The target is a kinase from Bacillales, shown here as a sequence that may cover only one of its domains. The binder is a small four-helix protein.

Target sequence: MVDQLKVNGIVYARYKTGEYIARIIELDDSQAVVEILAVVTHPTQGDLHHPHDVNVPLFHQRKALSFHEKARVRLHSCKPFDKDTIPDFKGSLKSALEKIYSKLEKSDDAWSRESIKQLRDLENDYFKKPY
Starting binder: QSRFYELMEESIYLIYDMFGEDDPEVRSFIRRFYEWALKNEAEGIRFFYYLDRLNQAQVDELKEMIQSGASVEDIYRWLKSQ

Here is the predicted structure of the unmutated complex.
Amino acid sequence: MVDQLKVNGIVYARYKTGEYIARIIELDDSQAVVEILAVVTHPTQGDLHHPHDVNVPLFHQRKALSFHEKARVRLHSCKPFDKDTIPDFKGSLKSALEKIYSKLEKSDDAWSRESIKQLRDLENDYFKKPY
Amino acid sequence: QSRFYELMEESIYLIYDMFGEDDPEVRSFIRRFYEWALKNEAEGIRFFYYLDRLNQAQVDELKEMIQSGASVEDIYRWLKSQ
């Protein structure tokens, strides 16, 4: 438990392989409800039970949480936000995608290539304008 | 049966939310946990509940055990004793 976490406080929060900047809306002894403000790390693609394995019945595509989406997170997965400004959500999502692409491109295996394919599909969905 | 798989997935998310997914030792532990839990379903369910109640000092100790290559069984016994 981190004593400096407060309602309306801003945190870095890990959630289901992603990391976000978020505002605490509700707080209890073990958990917080947070509202997503920016993406720090895009979620990992593929089966969690078989990490880094492409030979699975379904290769899982995993979206980042959306702007202002609410999520329940564990307090041990939160840290106080320590920067002067919160990045713009859309820009942060683009930066998080660039970061995970960069990491995956360092690995030359089937899992990394399939992960990049899934992320490109997600990228099209994130930035496709509604008509 | 579906409750078991749900709690296994929740345990995996908790471990990744504690430690991040970039560490090969954490990923190796996840694979070993999955295999162990399939053979030890009651203990796998309990693993989730023990894991879910850890405080930060205990999370730090868990990280050290995973990185030192502790077996899933040894970690389960440690969790149970907390």

The first helix does most of the work. Its Ile12, Tyr13 and Tyr16 cover the target's Leu48, while Asp17 reaches the strand around the target's Arg14, Tyr15 and Lys16. Helix 2 lies along the target loop from His49 to His52, using Arg27, Ile30, Arg31 and Tyr34. Helices 3 and 4 add Asp52, which forms a salt bridge with the target's Arg74, and Val59, which sits against the target's His76. The complexes here are computed models, and whether a substitution helps or harms binding is likewise a computed judgment, not a measurement.

Start with helix 1, where the ring of Tyr13 lies against the target's Lys16 and Leu48. What happens with tyrosine 13 to leucine, which keeps the grease but drops the ring? The variant is predicted to weaken binding, so the template stays as it is. Leu13 still meets both target residues, so the loss probably reflects the missing aromatic surface.

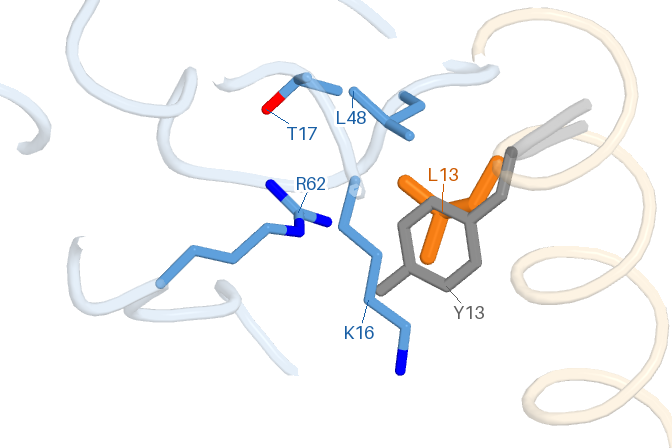
Tyrosine 13 to leucine, with the old side chain in gray, the new one in orange and the target's Lys16, Thr17, Leu48 and Arg62 in blue. Each close-up shows one of several predicted models, with close polar atoms joined by dashes; the description keeps to bonds found in a majority of the models.

Asp17, also on helix 1, touches the target's Arg14 and Tyr15, and its side chain hydrogen-bonds to the backbone of the target's Lys16. Could a large ring serve instead, as in aspartate 17 to tyrosine? Binding is predicted to stay about the same, and the template is kept. Tyr17 holds on to Arg14 alone, but the binder's Glu9 now hydrogen-bonds to the target's His49, which may offset part of the loss.

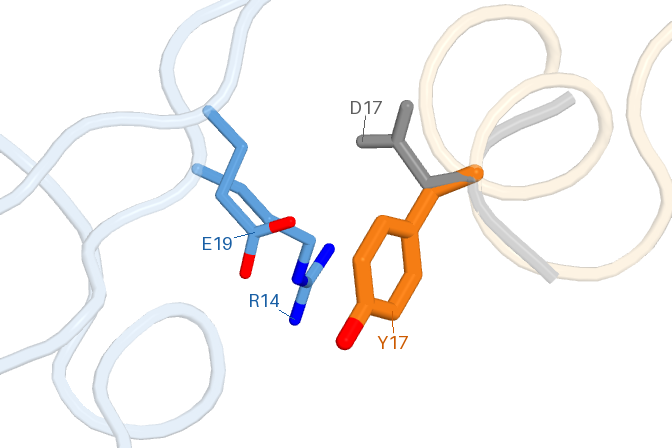
Aspartate 17 to tyrosine near the target's Arg14 and Glu19, with the old binder laid onto the new pose.

On helix 3, Asp52 pairs its negative charge with the target's positive Arg74. Does aspartate 52 to serine, smaller and uncharged, do as well? This variant is predicted to weaken binding, and the template does not change. Ser52 reaches Arg74 only through a backbone hydrogen bond; losing the charge pairing is a likely cause.

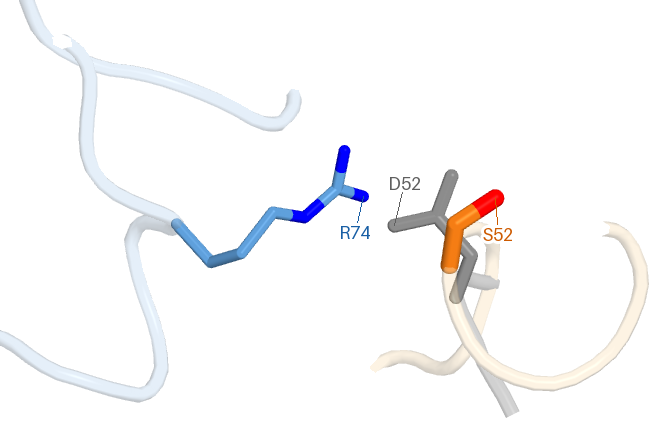
Aspartate 52 to serine beside the target's Arg74.

Back at position 13, where Tyr13 covers the target's Lys16 and Leu48, how much does the hydroxyl matter? Tyrosine 13 to phenylalanine removes it and leaves the ring. No real change in binding is predicted, so tyrosine remains in the template. Phe13 keeps both neighbors and also meets the target's Thr17, which suggests that the ring matters more than the hydroxyl.

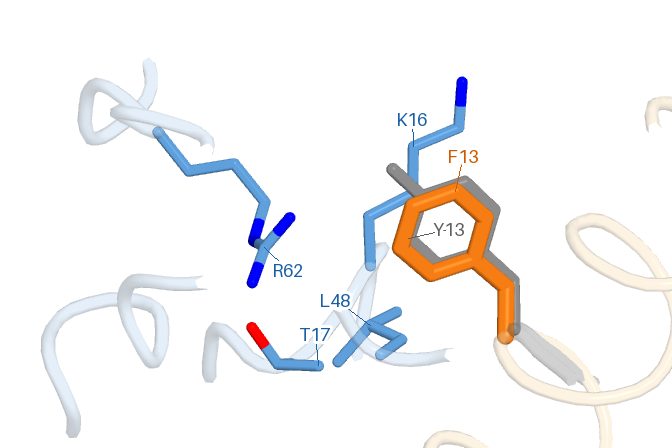
Tyrosine 13 to phenylalanine, with the target's Lys16, Thr17, Leu48 and Arg62.

Tyr34 on helix 2 lies against the target's His49 and His50. Is its hydroxyl any more useful there? Tyrosine 34 to phenylalanine is predicted to leave binding about level, and the template stands. Phe34 touches the same two histidines, consistent with a hydroxyl that contributes little.

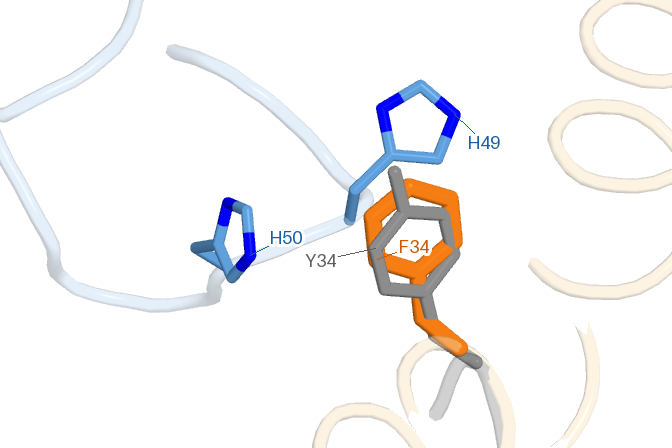
Tyrosine 34 to phenylalanine against the target's His49 and His50.

Consider Asp52 again, with its salt bridge to the target's Arg74. If serine is one way to remove the charge, what of aspartate 52 to proline? Here binding is predicted to hold about steady, though the template is not replaced. Pro52 also has only a backbone hydrogen bond to Arg74. However, the binder's Tyr5 gains hydrogen bonds to the target's Asp47 and His49, which may make up for the lost charge pairing.

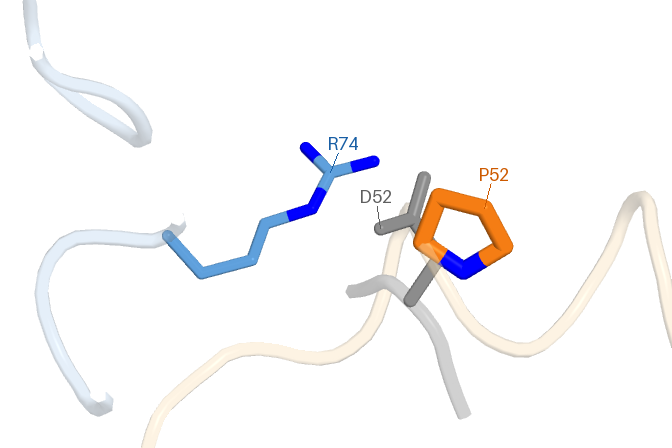
Aspartate 52 to proline beside the target's Arg74.

Asp17 touches the target's Arg14 and Tyr15 and bonds to the backbone of Lys16. Would the same charge on a longer arm, aspartate 17 to glutamate, fit as well? The prediction is a near tie, and aspartate stays. Glu17 keeps those contacts and adds some with the side chain of Lys16, though a backbone hydrogen bond to the target's Ser77 disappears. Keeping the negative charge probably helps it hold its place.

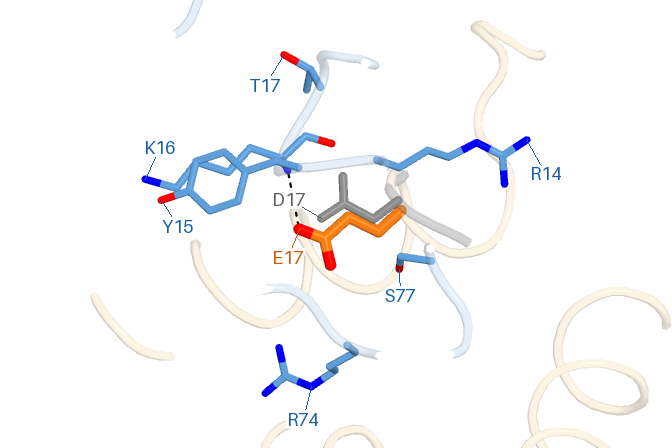
Aspartate 17 to glutamate among the target's Arg14, Tyr15, Lys16, Thr17, Arg74 and Ser77.

At the start of helix 2, Arg27 touches the target's His52 and hydrogen-bonds to it. How much is lost with arginine 27 to leucine? Very little, by prediction: binding stays about the same, and the template is unchanged. Leu27 makes no lasting contact with the target, so the arginine's bond to His52 seems to be worth little in this setting.

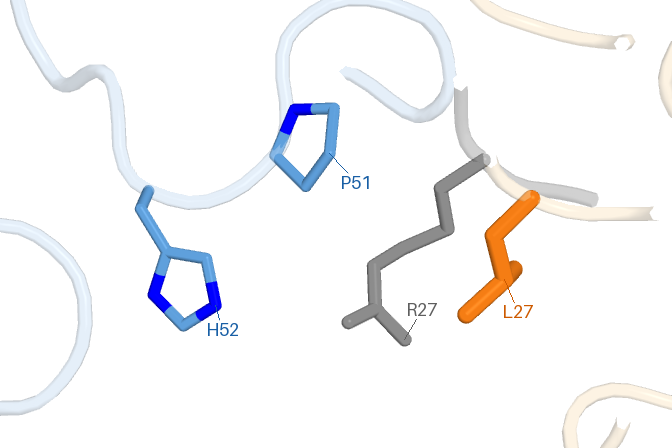
Arginine 27 to leucine near the target's Pro51 and His52.

Position 17 has one more test. Asp17 bonds to the target's Lys16 backbone and touches Arg14 and Tyr15; can aspartate 17 to valine, small and greasy, take over? It is predicted to weaken binding, and the template keeps its aspartate. The model finds no trustworthy placement for this variant, so its contacts cannot be read. One possible reason is that valine's side chain, unlike those of aspartate, glutamate and tyrosine, cannot hydrogen-bond.

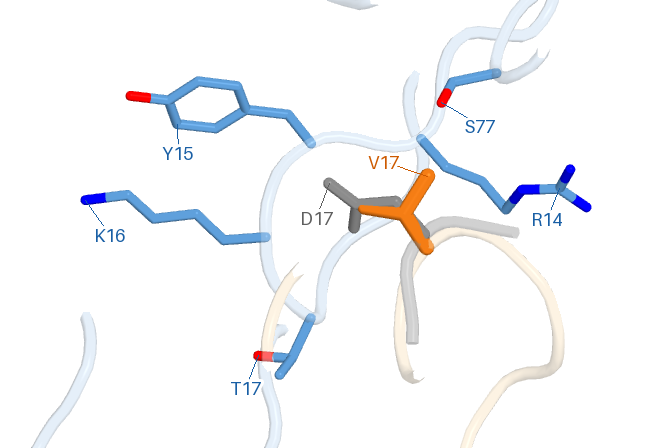
Aspartate 17 to valine, with the target's Arg14, Tyr15, Lys16, Thr17 and Ser77.

Further along helix 2, the side chain of Arg31 hydrogen-bonds to the backbone of the target's Pro51. Does the shorter arginine 31 to threonine cost anything? Binding is predicted to be roughly unchanged, and arginine is retained. Thr31 only grazes Pro51, so the original bond appears dispensable here.

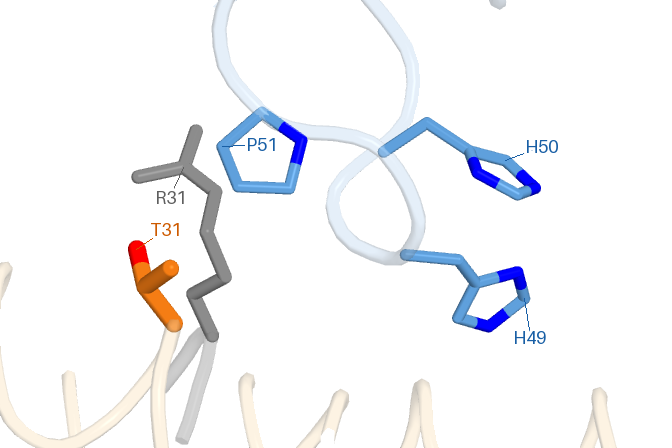
Arginine 31 to threonine near the target's His49, His50 and Pro51.

In the loop after helix 1, Glu21 hydrogen-bonds to the target's Thr44. What does shortening it do, with glutamate 21 to aspartate? The two are predicted to bind about equally well, so the template is not altered. Asp21 makes the same bond and keeps the same charge.

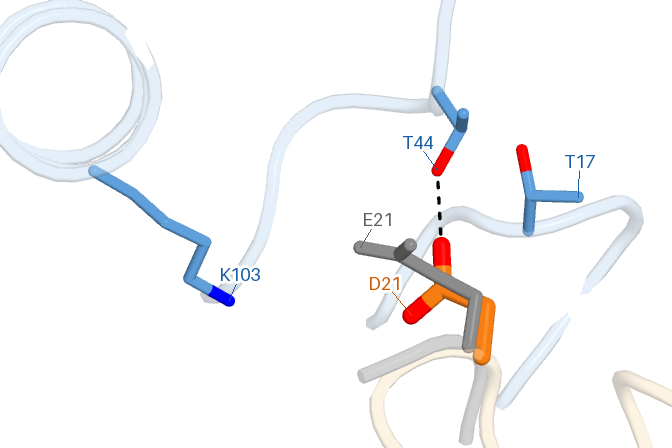
Glutamate 21 to aspartate near the target's Thr17, Thr44 and Lys103.

Return to Tyr34, resting on the target's His49 and His50. What if the ring becomes smaller and more polar, as in tyrosine 34 to histidine? This variant is predicted to strengthen binding, and it becomes the new template. His34 still covers both histidines and now hydrogen-bonds to His49, a likely source of the gain. Other contacts shift too: the binder's Glu10 forms a salt bridge with the target's Lys16, and Tyr16 bonds to the backbone of Leu48.

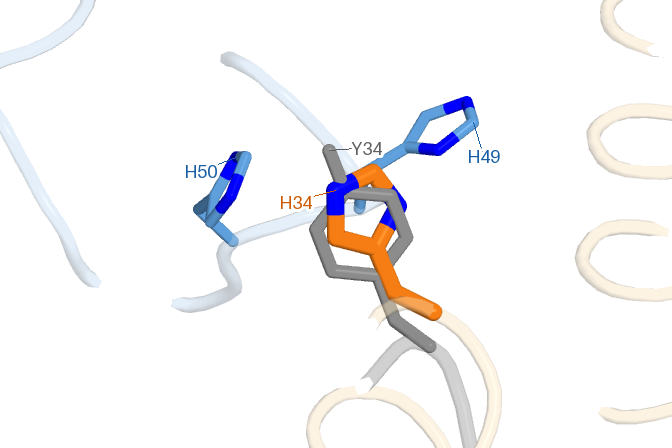
Tyrosine 34 to histidine against the target's His49 and His50.

With His34 in place, Glu21 still touches the target's Thr44 and hydrogen-bonds to it. Could glutamate 21 to methionine gain more by spreading grease over the surface? It is predicted to weaken binding, and the template holds. Met21 actually meets more of the target, touching Thr17, Thr44 and Leu48. Contact alone therefore does not explain the result; giving up a charged, polar group may be the cost.

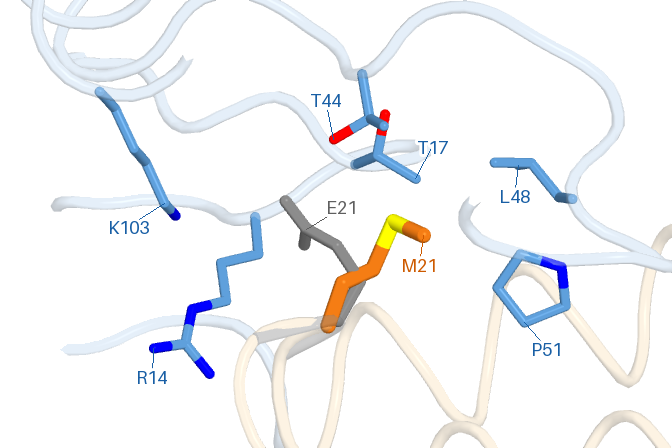
Glutamate 21 to methionine among the target's Arg14, Thr17, Thr44, Leu48, Pro51 and Lys103.

Ile12 on helix 1 nestles against the target's Leu48 and His49. Since histidine suits position 34, does isoleucine 12 to histidine suit this one? Weaker binding is predicted, and isoleucine stays. His12 touches the same two residues, but a polar ring is probably a poorer partner for greasy Leu48. The binder's Tyr16 also loses its hydrogen bonds to the target.

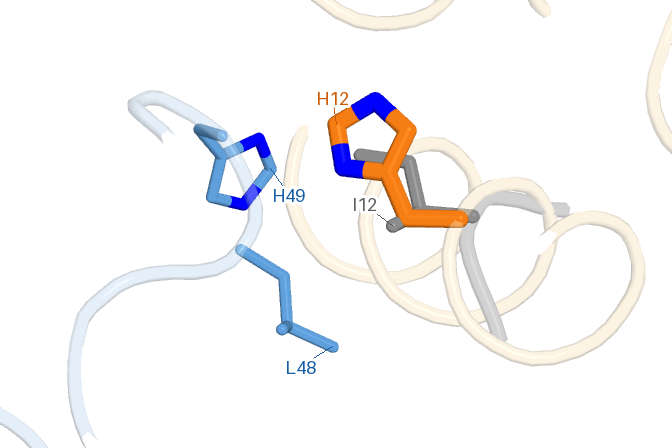
Isoleucine 12 to histidine against the target's Leu48 and His49.

In the current template, Arg27 lies against the target's Pro51 and His52. Is arginine 27 to lysine, with the same charge, a safe exchange? The prediction is weaker binding, so arginine remains. Lys27 keeps both neighbors and even hydrogen-bonds to His52, so its own contacts do not explain the loss. Tyr16's hydrogen bonds to the target vanish in this model, which may be part of it.

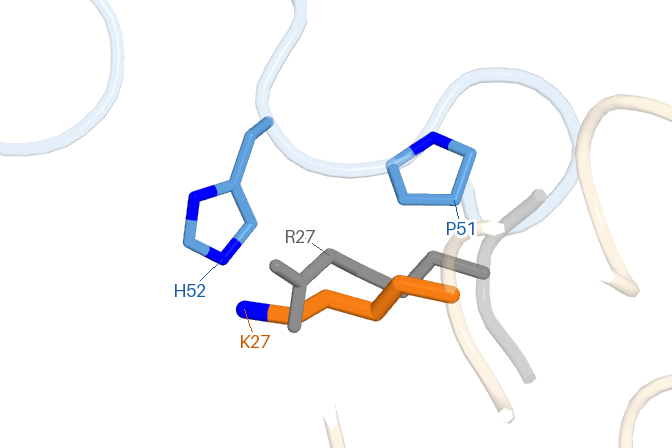
Arginine 27 to lysine near the target's Pro51 and His52.

Helix 4 brings Gln56 just within reach of the target's His76. What does a greasy side chain do there, with glutamine 56 to leucine? It is predicted to strengthen binding, and Leu56 joins His34 in the template. Leu56 sits firmly against His76, probably because an apolar side chain suits that surface better. Contacts elsewhere shift as well, with Asp22 now hydrogen-bonding to the target's His52.

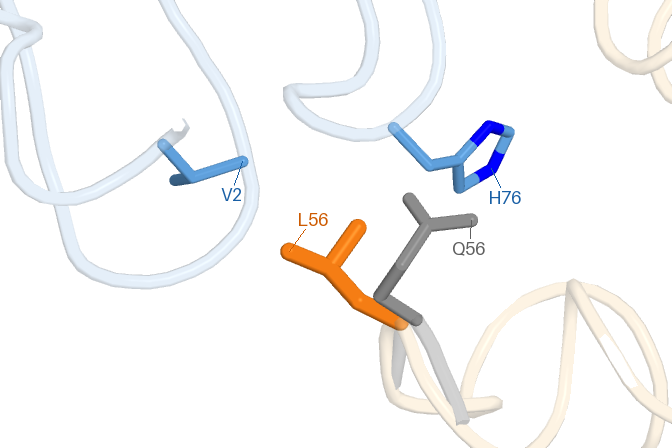
Glutamine 56 to leucine near the target's Val2 and His76.

Ile30 on helix 2 presses against the target's Pro51. Does trimming it slightly, isoleucine 30 to valine, matter? The variant is predicted to weaken binding, and the template keeps isoleucine. Val30 makes only light contact with the target's Leu48, His49 and Pro51, as might be expected of a smaller side chain.

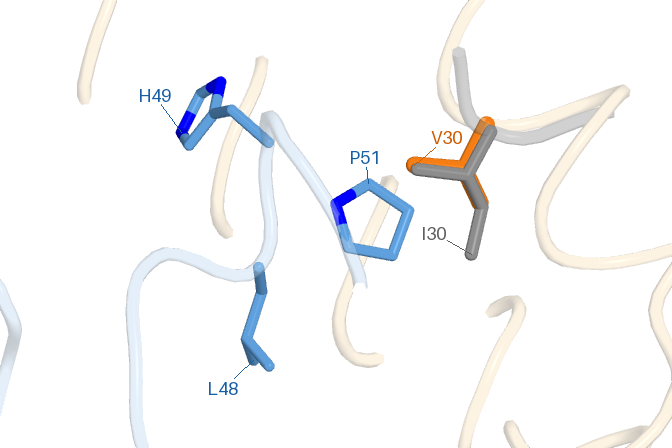
Isoleucine 30 to valine near the target's Leu48, His49 and Pro51.

In the template with Leu56, Glu21 has no lasting contact with the target. Does that make glutamate 21 to methionine more acceptable now? Binding is predicted to be far weaker, and glutamate stays. Met21 again touches the target's Thr17, Thr44 and Leu48. No hydrogen bond from Glu21 was there to lose, so the missing negative charge is a possible reason, though the contacts do not settle it.

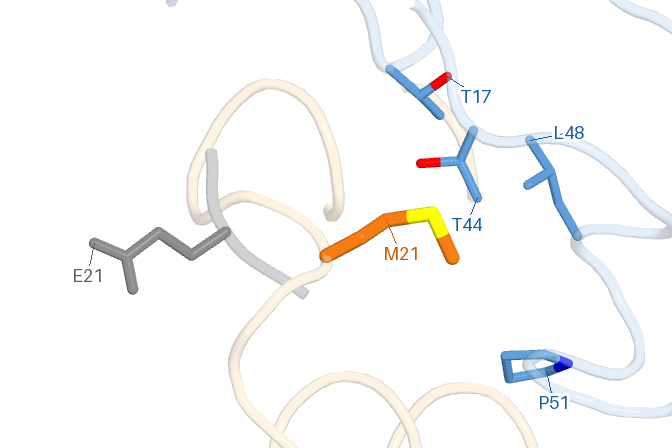
Glutamate 21 to methionine near the target's Thr17, Thr44, Leu48 and Pro51, with the old binder laid onto the new pose.

Finally, Glu61 on helix 4 does not touch the target. Can reversing its charge, glutamate 61 to arginine, be felt at the interface? Binding is predicted to stay about the same, and the template is unchanged. Arg61 makes no lasting contact either, which fits a position outside the interface.

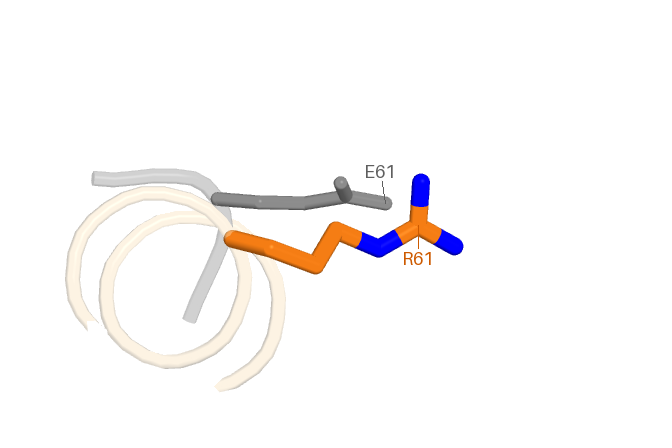
Glutamate 61 to arginine, with no target residue close enough to be drawn.

The best design therefore carries two substitutions, tyrosine 34 to histidine and glutamine 56 to leucine, and is predicted to bind far more strongly than the starting binder.

Final binder: QSRFYELMEESIYLIYDMFGEDDPEVRSFIRRFHEWALKNEAEGIRFFYYLDRLNLAQVDELKEMIQSGASVEDIYRWLKSQ

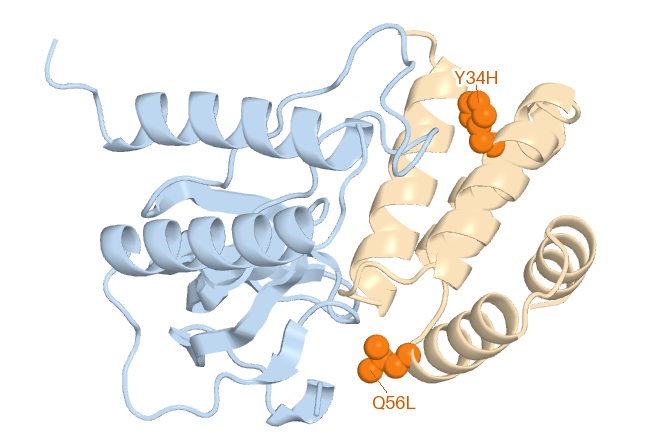
The whole final complex, with the target in pale blue, the binder in pale orange and the side chains that differ from the start as orange spheres.

What do the predictions favor against this target? Along helix 1, they favor a greasy residue at position 12 and an aromatic ring at 13, both facing the target's Leu48; leucine at 13 and histidine at 12 both fare worse. Position 17 tolerates aspartate, glutamate or tyrosine, but not valine. On helix 2, the full size of isoleucine suits position 30 against Pro51, and histidine suits 34, where it can both cover and hydrogen-bond to His49. Arg31 can be replaced by threonine at little cost. Position 27 is harder to read: leucine is tolerated in the first template, while lysine does worse in a later one.

On the far side, leucine at 56 joins Val59 against His76. An acid at 52 pairs well with Arg74, but proline holds level where serine does not, so the charge is not the whole story. At 21, keep a short or long acid and avoid methionine, which is predicted to do harm in both templates despite touching more of the target. That is the broader lesson: more contact does not by itself mean stronger predicted binding, and the kind of side chain matters too.